# Substitutions in an antibody Fv directed at a PASTA domain-containing protein

A single tryptophan, set in a β-strand, distinguished the binding site on the target, a PASTA domain-containing protein from Hyphomicrobiales. All structures and changes in binding described here were predicted, not measured.

Target sequence: MPKFTVRRGRRYQATLSLGLLESFASNDMIAERLRTAGFSEVDVEGTGASRSAQAVWANDDATAEMPSQVLSVTEIELA

Starting Fv: VH: EVQLVESGGGLVQPGRSLRLSCAASGFLFSLFYMNWVRQAPGKGLEWVSGIYSDGGSTSYADSVQGRFTISRDNGKNSLYLQMNSLRAEDTALYFCAKADSLLGFNGELDVWGQGTMVTVSS VL: QSELTQPRSVSGSPGQSVTISCTGSSSNIGGGNVVHWYQQHPGKAPKLLISGNSNRPSGVPDRFSGSKSGNTASLTISGLQAEDEADYYCQSSDGSGKNAVFGTGTDVTVL

Structure prediction before any mutation:
């Protein structure tokens, strides 16, 4: 699995690949999973098997494996 | 180096309780759906329970529903199984397993612990 | 069916191919749920062998292959080797997607 580094207060964008049954999950469900993991200001968009997420990492800096469904993690700037 | 290490197994009498622990390292534990899977001596694998990353959404096999409680502490990178009203048929090696799934749907169990043995006998 | 059916045992000589079936129902495999496969040597924890019907994780030899059609998934071991002697389990999920469902297990013997 790929490792990603996330830093406190930085905003990230990611593409999520969902399996067949997961493709029926609401964006609110996905957003809540991200909040539980330590993200804030979570915005999830899209439908079906491919979703886009933006969020701010709210915890201490970390480098760790993420689920393989997280296809990319790109730091983005505000405004 | 993703690792899962189970502990807390032992010999107990029927009707008693036991609590299993699983210590996790090497991955962002709070993002992963976690599972307990058991294997009775000489038998196949049986899924026991799973828990979403938030600790609030849980699932159980019919054979343990109402007797076992799965929980997690994301701050301690730990997974737990509280086993109440133990029966002889609960005798098994209990594995902690990490699912590669954000939402807990049909993810592969990509990392397993070594298991901890629970023996329920009078 | 809340359990996936596998043959109890299969056997083959070194170099031969063996195929293990994993049969479910329209509520799991036939409903589009993917199938994963695990190898378990005696006294060891299970190891992920095939994910998502046919994907081999890093380090898994290419003699292992998986497929799915209808209600049945298959694991094929081509060019059977002594180290392939182990138990093999398929796994999918039930119709809700929340509960894992394992196959009954297959003991592979290398003659």
């Amino acid at each position: 699995m790929p490792k990603f580094t996330v830093r406190r207060g930085r905003r990230y964008q990611a593409t999520l690949s969902l399996g067949l049954l997961e493709s029926f999950a609401s964006n609110d469900m996905i957003a809540e999973r991200l909040r539980t993991a330590g993200f804030s200001e979570v915005d999830v968009e899209g439908t079906g098997a491919s979703r886009s997420a933006q969020a701010v990492w709210a915890n201490d800096d970390a480098t760790a494996e993420m689920p393989s469904q997280v296809l990319s993690v790109t730091e983005i700037e505000l405004a | 180096e993703v690792q899962l290490v189970e502990s807390g197994g032992g010999l107990v009498q029927p009707g008693r309780s036991l609590r299993l622990s699983c210590a996790a390292s090497g991955f962002l534990f709070s993002l992963f759906y976690m599972n307990w899977v058991r294997q009775a001596p000489g038998k196949g694998l049986e899924w026991v329970s799973g828990i979403y990353s938030d600790g609030g959404s849980t699932s159980y096999a019919d054979s343990v529903q109402g007797r076992f409680t799965i929980s997690r502490d994301n701050g301690k990178n730990s997974l737990y199984l509280q086993m109440n009203s133990l029966r002889a048929e609960d005798t098994a090696l209990y594995f902690c397993a990490k699912a590669d799934s954000l939402l807990g749907f049909n993810g592969e169990l990509d990392v397993w612990g070594q298991g901890t043995m629970v023996t329920v006998s009078s | 069916q809340s359990e996936l059916t596998q043959p109890r045992s299969v056997s083959g000589s070194p170099g031969q191919s063996v195929t293990i079936s994993c049969t479910g129902s329209s509520s799991n495999i036939g409903g589009g749920n993917v199938v994963h496969w695990y190898q378990q040597h005696p006294g060891k924890a299970p190891k992920l062998l095939i994910s998502g019907n046919s994907n081999r994780p890093s380090g898994v030899p290419d003699r292992f292959s998986g497929s799915k059609s209808g209600n049945t998934a298959s694991l094929t071991i081509s060019g059977l080797q002594a180290e392939d002697e182990a138990d093999y389990y398929c796994q999918s999920s039930d119709g809700s997607g929340k509960n894992a469902v394992f196959g009954t297990g297959t003991d592979v013997t290398v003659l």

Binder residues are labelled VH or VL and numbered sequentially along each chain; unlabelled residues belong to the target. Each mutant was built on and compared with the template, the best design up to that point.

## VH D100H

VH D100, in CDR-H3, lay against M1 and hydrogen-bonded to the backbone and side chain of S68. With histidine in its place, the predicted grip on the target loosened. The mutant could not be placed reliably, but the ring may have disturbed the bonds to S68 in this template.

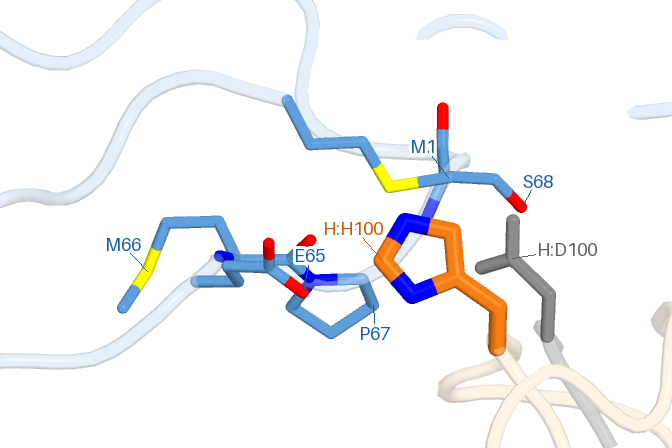
VH D100H beside M1, P67 and S68, with the old side chain gray, the new one orange and target residues blue. Each close-up shows one of several predicted models, with close polar atoms joined by dashes; some don't hold up in repeat predictions, and the text doesn't count them.

## VH L103Y

VH L103, also in CDR-H3, rested against E22 and M29. Introduced into the template, tyrosine produced a loss in predicted binding. No dependable geometry emerged; the rigid ring was possibly too broad for this space.

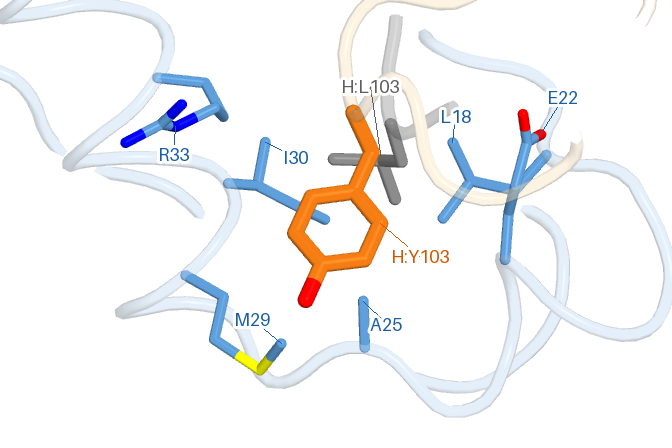
VH L103Y near E22, M29 and R33.

## VH F27I

VH F27, in CDR-H1, only grazed A64 and E65. Isoleucine appeared inconsequential for predicted binding and was not kept. It brushed the same residues, suggesting that neither side chain contributed much here.

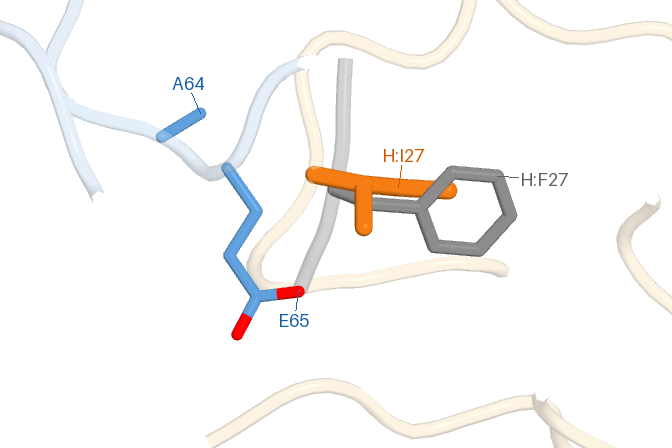
VH F27I next to A64 and E65.

## VH D100E

Glutamate preserved the charge of VH D100, which contacted M1 and S68, while adding a methylene group. The takeaway was that predicted binding deteriorated. The new contacts were uncertain, but charge alone evidently did not suffice, and the extra length may have misaligned the hydrogen bonds.

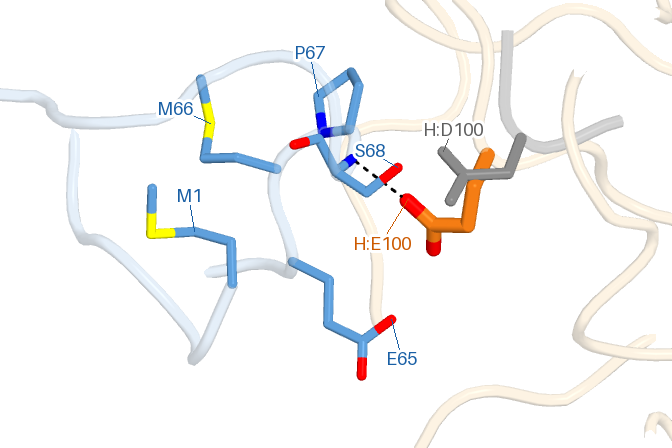
VH D100E with M1, P67 and S68.

## VH L103M

Methionine replaced VH L103, the neighbour of E22 and M29. Were the binder to take on this substitution, no change in binding would be expected, so the template kept leucine. Methionine retained those contacts, reached R33 and hydrogen-bonded through its backbone to E22. Its flexibility probably let it fit more easily than tyrosine, although the added contacts brought no evident benefit.

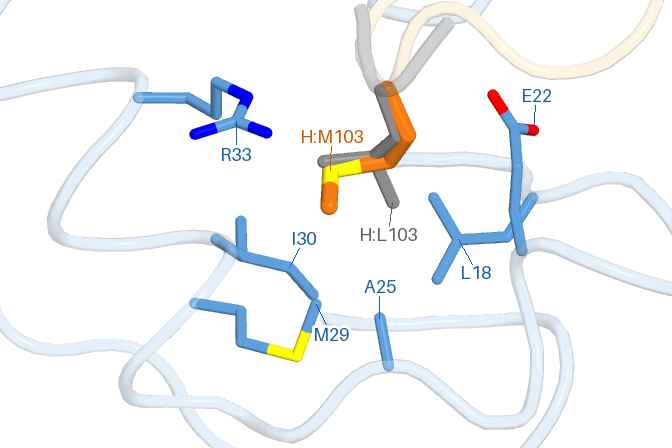
VH L103M among E22, M29 and R33.

## VH S30F + VL N33V + VL S93L

VH S30 (CDR-H1) hydrogen-bonded to the backbone of A37, VL N33 (CDR-L1) skimmed L21, and VL S93 (CDR-L3) had no lasting target contact. Compared with the template, the substitutions together produced looser predicted binding. The bound arrangement was unresolved. Removing the hydroxyl that bonded to A37 was a plausible cause, though it was not tested alone.

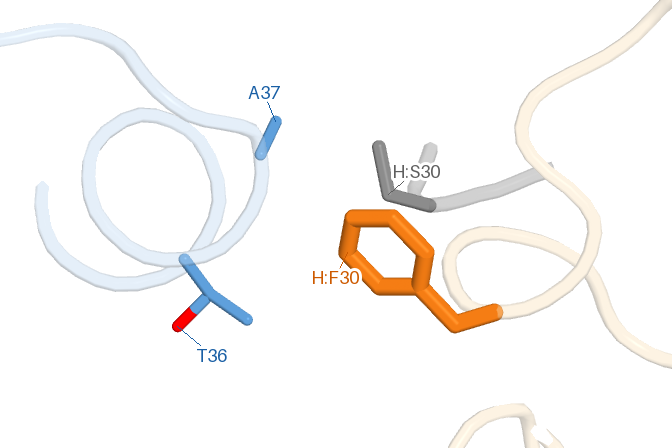
VH S30F beside T36 and A37.

## VH L28F

VH L28, in CDR-H1, leaned on the tryptophan, W57. It was altered to phenylalanine, and the predicted grip thereby tightened. The new residue contacted V6, W57, A62, A64 and M66, and formed a main-chain hydrogen bond with the backbone of E65. The aromatic ring probably filled this nonpolar patch more completely than leucine had. This mutant became the template.

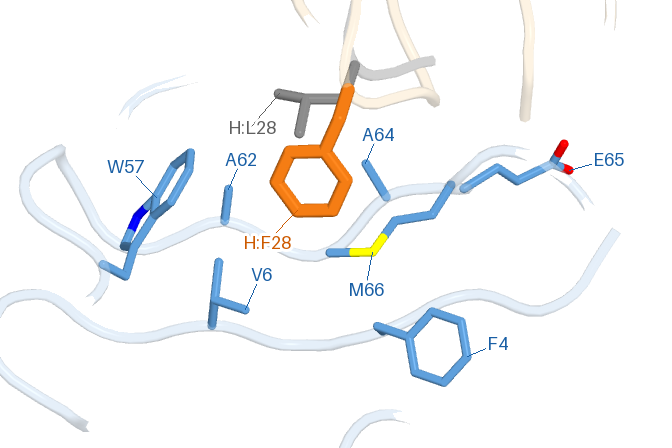
VH L28F among V6, W57, A62, A64 and M66.

## VH K98R

VH K98, at the base of CDR-H3, made only glancing contact with M1. Introduced into the template, arginine produced a large gain in predicted binding. It formed a salt bridge with E65, probably because its longer reach and broad guanidinium group suited a carboxylate that lysine had not engaged. The substitution was carried forward with VH L28F.

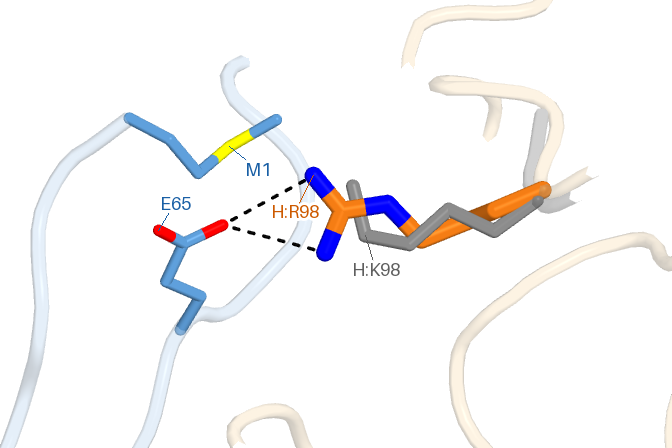
VH K98R with M1 and E65.

## VH D100H + VL G32Y + VL K98T

VH D100 held M1 and S68, whereas VL G32 (CDR-L1) and VL K98 (CDR-L3) had no persistent partner on the target. The combination appeared strongly detrimental to predicted binding.

VH H100 lost the bond to the S68 side chain but kept the one to its backbone, touched P67 and bonded through its own backbone to Q69. VL Y32 met L20 and L21, VL T98 stayed clear of the target, and VH L102 gained contacts with E22 and Q69. These changes, mostly additions, did not explain the loss.

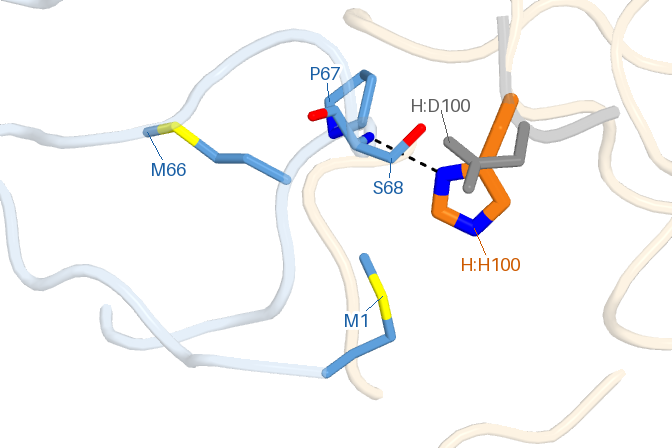
VH D100H near M1, M66, P67 and S68.

## VH G26N + VH L31W + VH L102M

In CDR-H1, VH G26 shared a backbone hydrogen bond with E65, and VH L31 lay against A37, M66 and P67. In CDR-H3, the backbone of VH L102 bonded to Q69. The upshot of replacing them was that predicted binding deteriorated sharply.

VH N26 lost the bond to E65, while VH W31 additionally reached L34, F39 and V70, and VH M102 added P67. The missing bond or crowding by tryptophan may have outweighed the wider contact.

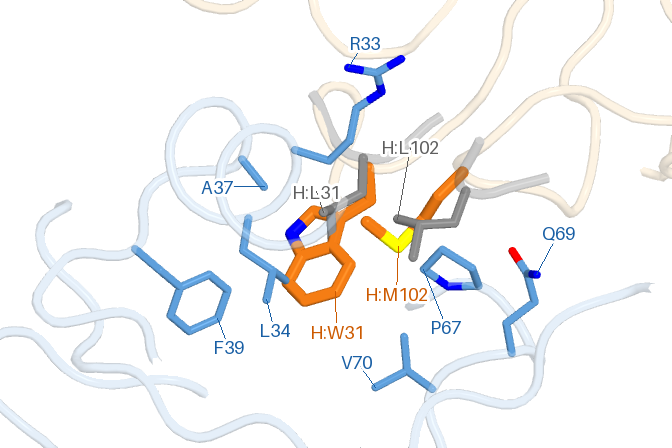
VH L31W + VH L102M with L34, A37, F39, P67 and Q69.

## VH S30V + VH F32H + VH R98K

VH S30 bonded to A37, VH F32 in CDR-H1 covered E65, M66 and P67, and VH R98 paired with E65. Were the binder to adopt these substitutions, the expected result would be a large loss of binding. No reliable complex was obtained. Each substitution altered a contacting group, so any of them could have contributed.

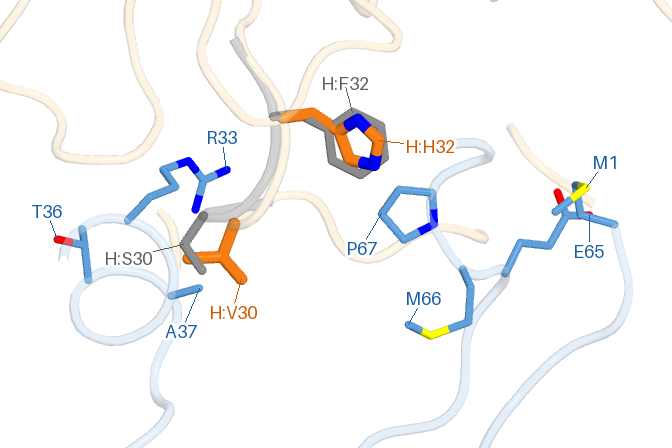
VH S30V + VH F32H beside A37, E65, M66 and P67.

## VH D54V + VH D100H + VL G32Y

VH D54, in CDR-H2, touched T36 but no longer made its initial salt bridge with R33. VH D100 engaged M1 and S68, and VL G32 had no stable contact. Compared with the template, this mutant produced much tighter predicted binding, and it became the new template.

VH V54 stayed against T36. VH H100 contacted M1, P67 and S68, keeping the bond to the S68 backbone, and VL Y32 lay on the helical L20 and L21. The backbones of VH S30, VH L31 and VH Y52 gained hydrogen bonds to R33.

VH D100H + VL G32Y had fared poorly in the same template alongside VL K98T, so the difference lay in adding VH V54, retaining VL K98, or both. Removing the aspartate may have freed R33 to settle against the binder's backbone.

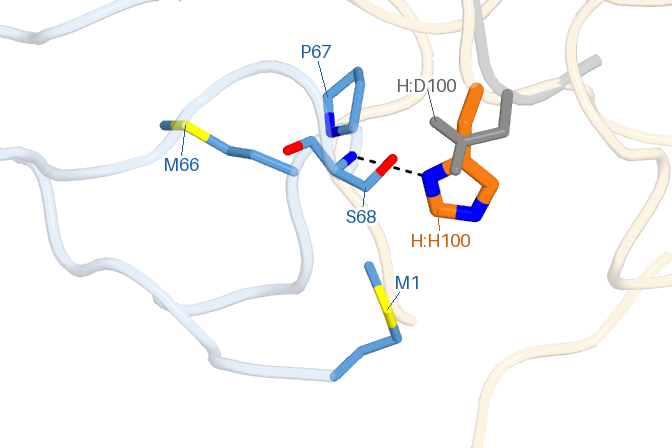
VH D100H alongside M1, M66, P67 and S68.

## VH F27L + VH S53H + VL N33L

In this template VH F27 rested on E65, VH S53 (CDR-H2) touched R33 and hydrogen-bonded to T36, and VL N33 grazed L21. Once these positions were altered, the predicted grip loosened greatly.

VH L27 only skimmed A64 and E65, VH H53 touched T36 without the hydrogen bond or the R33 contact, and VL L33 settled against L21. Elsewhere, VH F28 traded A62 and A64 for F39, and the bond to Q69 passed from VH L102 to VH H100. This suggested a shifted interface that could not be assigned to one substitution.

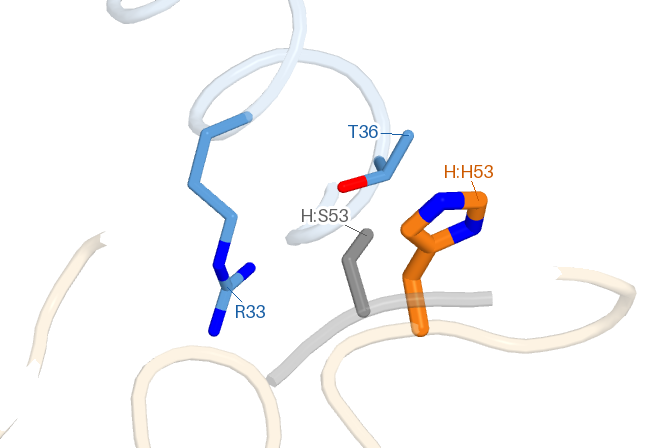
VH S53H next to R33 and T36.

## VH F28I

VH F28 occupied the patch formed by V6, W57, A62, A64 and M66. Placed in the template, isoleucine produced a large loss in predicted binding. Its position was uncertain, but a smaller, β-branched side chain probably could not span the same surface.

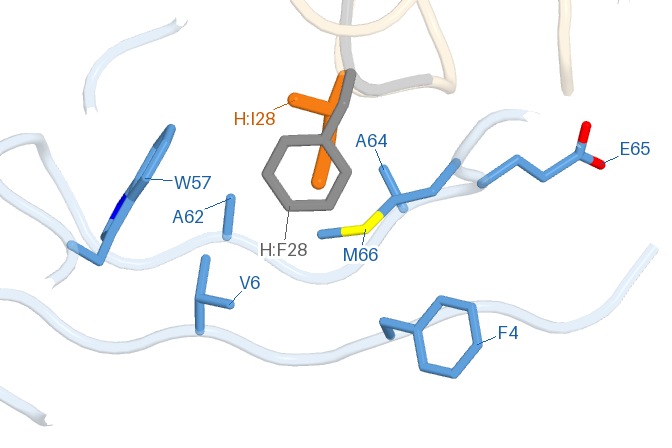
VH F28I, laid onto the earlier design's pose, near V6, W57 and M66.

## VH R98K

This reversion changed only VH R98, the salt-bridge partner of E65. Lysine appeared highly detrimental to predicted binding. Although no trustworthy structure resulted, the outcome reinforced the inference that arginine's shape mattered beyond its positive charge.

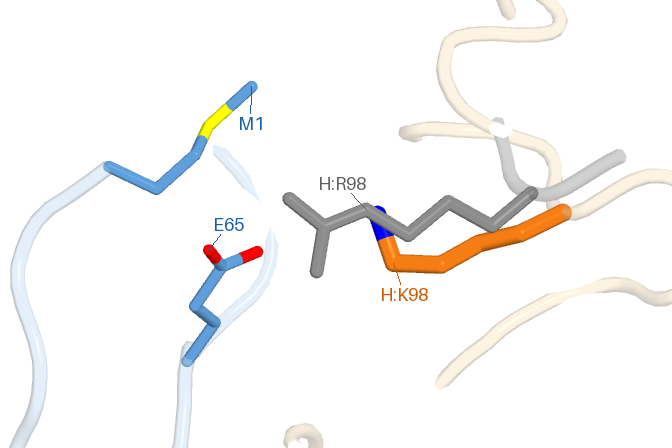
VH R98K beside M1 and E65.

## VH F32Y

Tyrosine added a hydroxyl to VH F32, which lay over E65, M66 and P67. In short, predicted binding deteriorated markedly. The new contacts could not be established; the hydroxyl may have lacked room or been buried without a hydrogen-bonding partner.

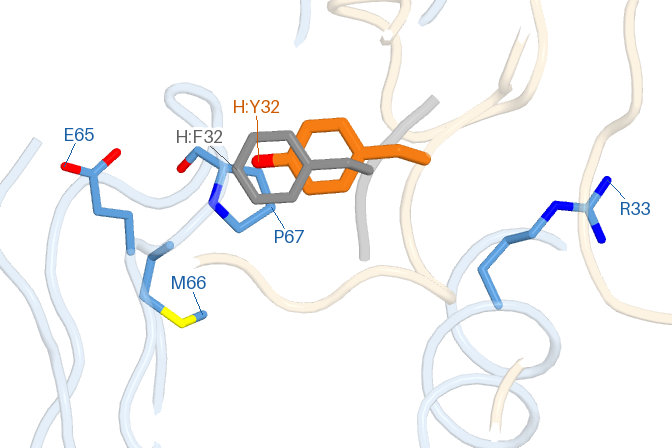
VH F32Y with R33, E65, M66 and P67.

## VH F28S

Serine removed the VH F28 ring from W57 and its nonpolar neighbours. Were the binder to take on this substitution, a large loss of binding would be expected. No well-defined complex emerged, and a small polar residue presumably left the patch unfilled.

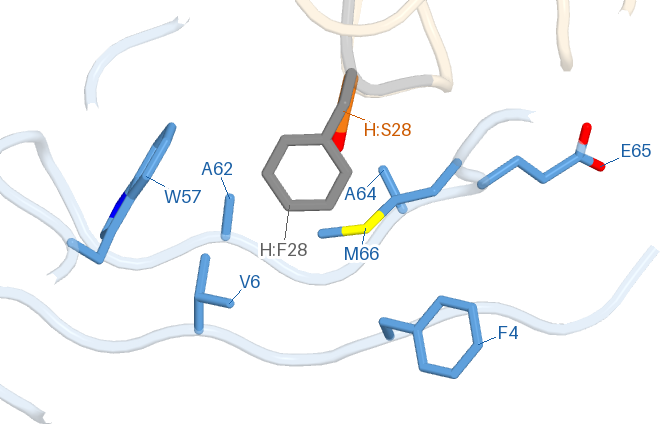
VH F28S, laid onto the earlier design's pose, near V6, W57 and M66.

## VH L28F + VH D54V + VH K98R + VH D100H + VL G32Y

The best design overall carried these substitutions and was predicted to bind far better than the starting Fv, with a confidently modelled interface.

Final Fv: VH: EVQLVESGGGLVQPGRSLRLSCAASGFFFSLFYMNWVRQAPGKGLEWVSGIYSVGGSTSYADSVQGRFTISRDNGKNSLYLQMNSLRAEDTALYFCARAHSLLGFNGELDVWGQGTMVTVSS VL: QSELTQPRSVSGSPGQSVTISCTGSSSNIGGYNVVHWYQQHPGKAPKLLISGNSNRPSGVPDRFSGSKSGNTASLTISGLQAEDEADYYCQSSDGSGKNAVFGTGTDVTVL

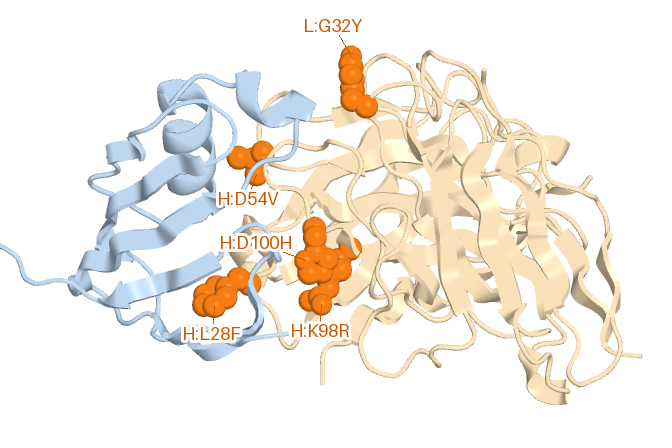
The whole final complex, with the target pale blue, the binder pale orange and side chains that differ from the start as orange spheres.

The predictions most clearly favored phenylalanine at VH 28, filling the nonpolar patch around W57, and arginine at VH 98, pairing with E65. They also favored phenylalanine at VH 32 over M66 and P67, and leucine or methionine at VH 103 beside E22. Valine at VH 54, histidine at VH 100 and tyrosine at VL 32 were favored as a set, which came with backbone bonds to R33 and coverage of L20 and L21. Evidence for retaining the small, hydrogen-bonding VH G26, VH S30 and VH S53 came only from combined mutants.

The predictions disfavored smaller or nonaromatic residues at VH 28, lysine at VH 98, tyrosine at VH 32 or VH 103, and histidine or glutamate introduced alone at VH 100 of the starting Fv. Additional contacts did not in themselves signal tighter predicted binding.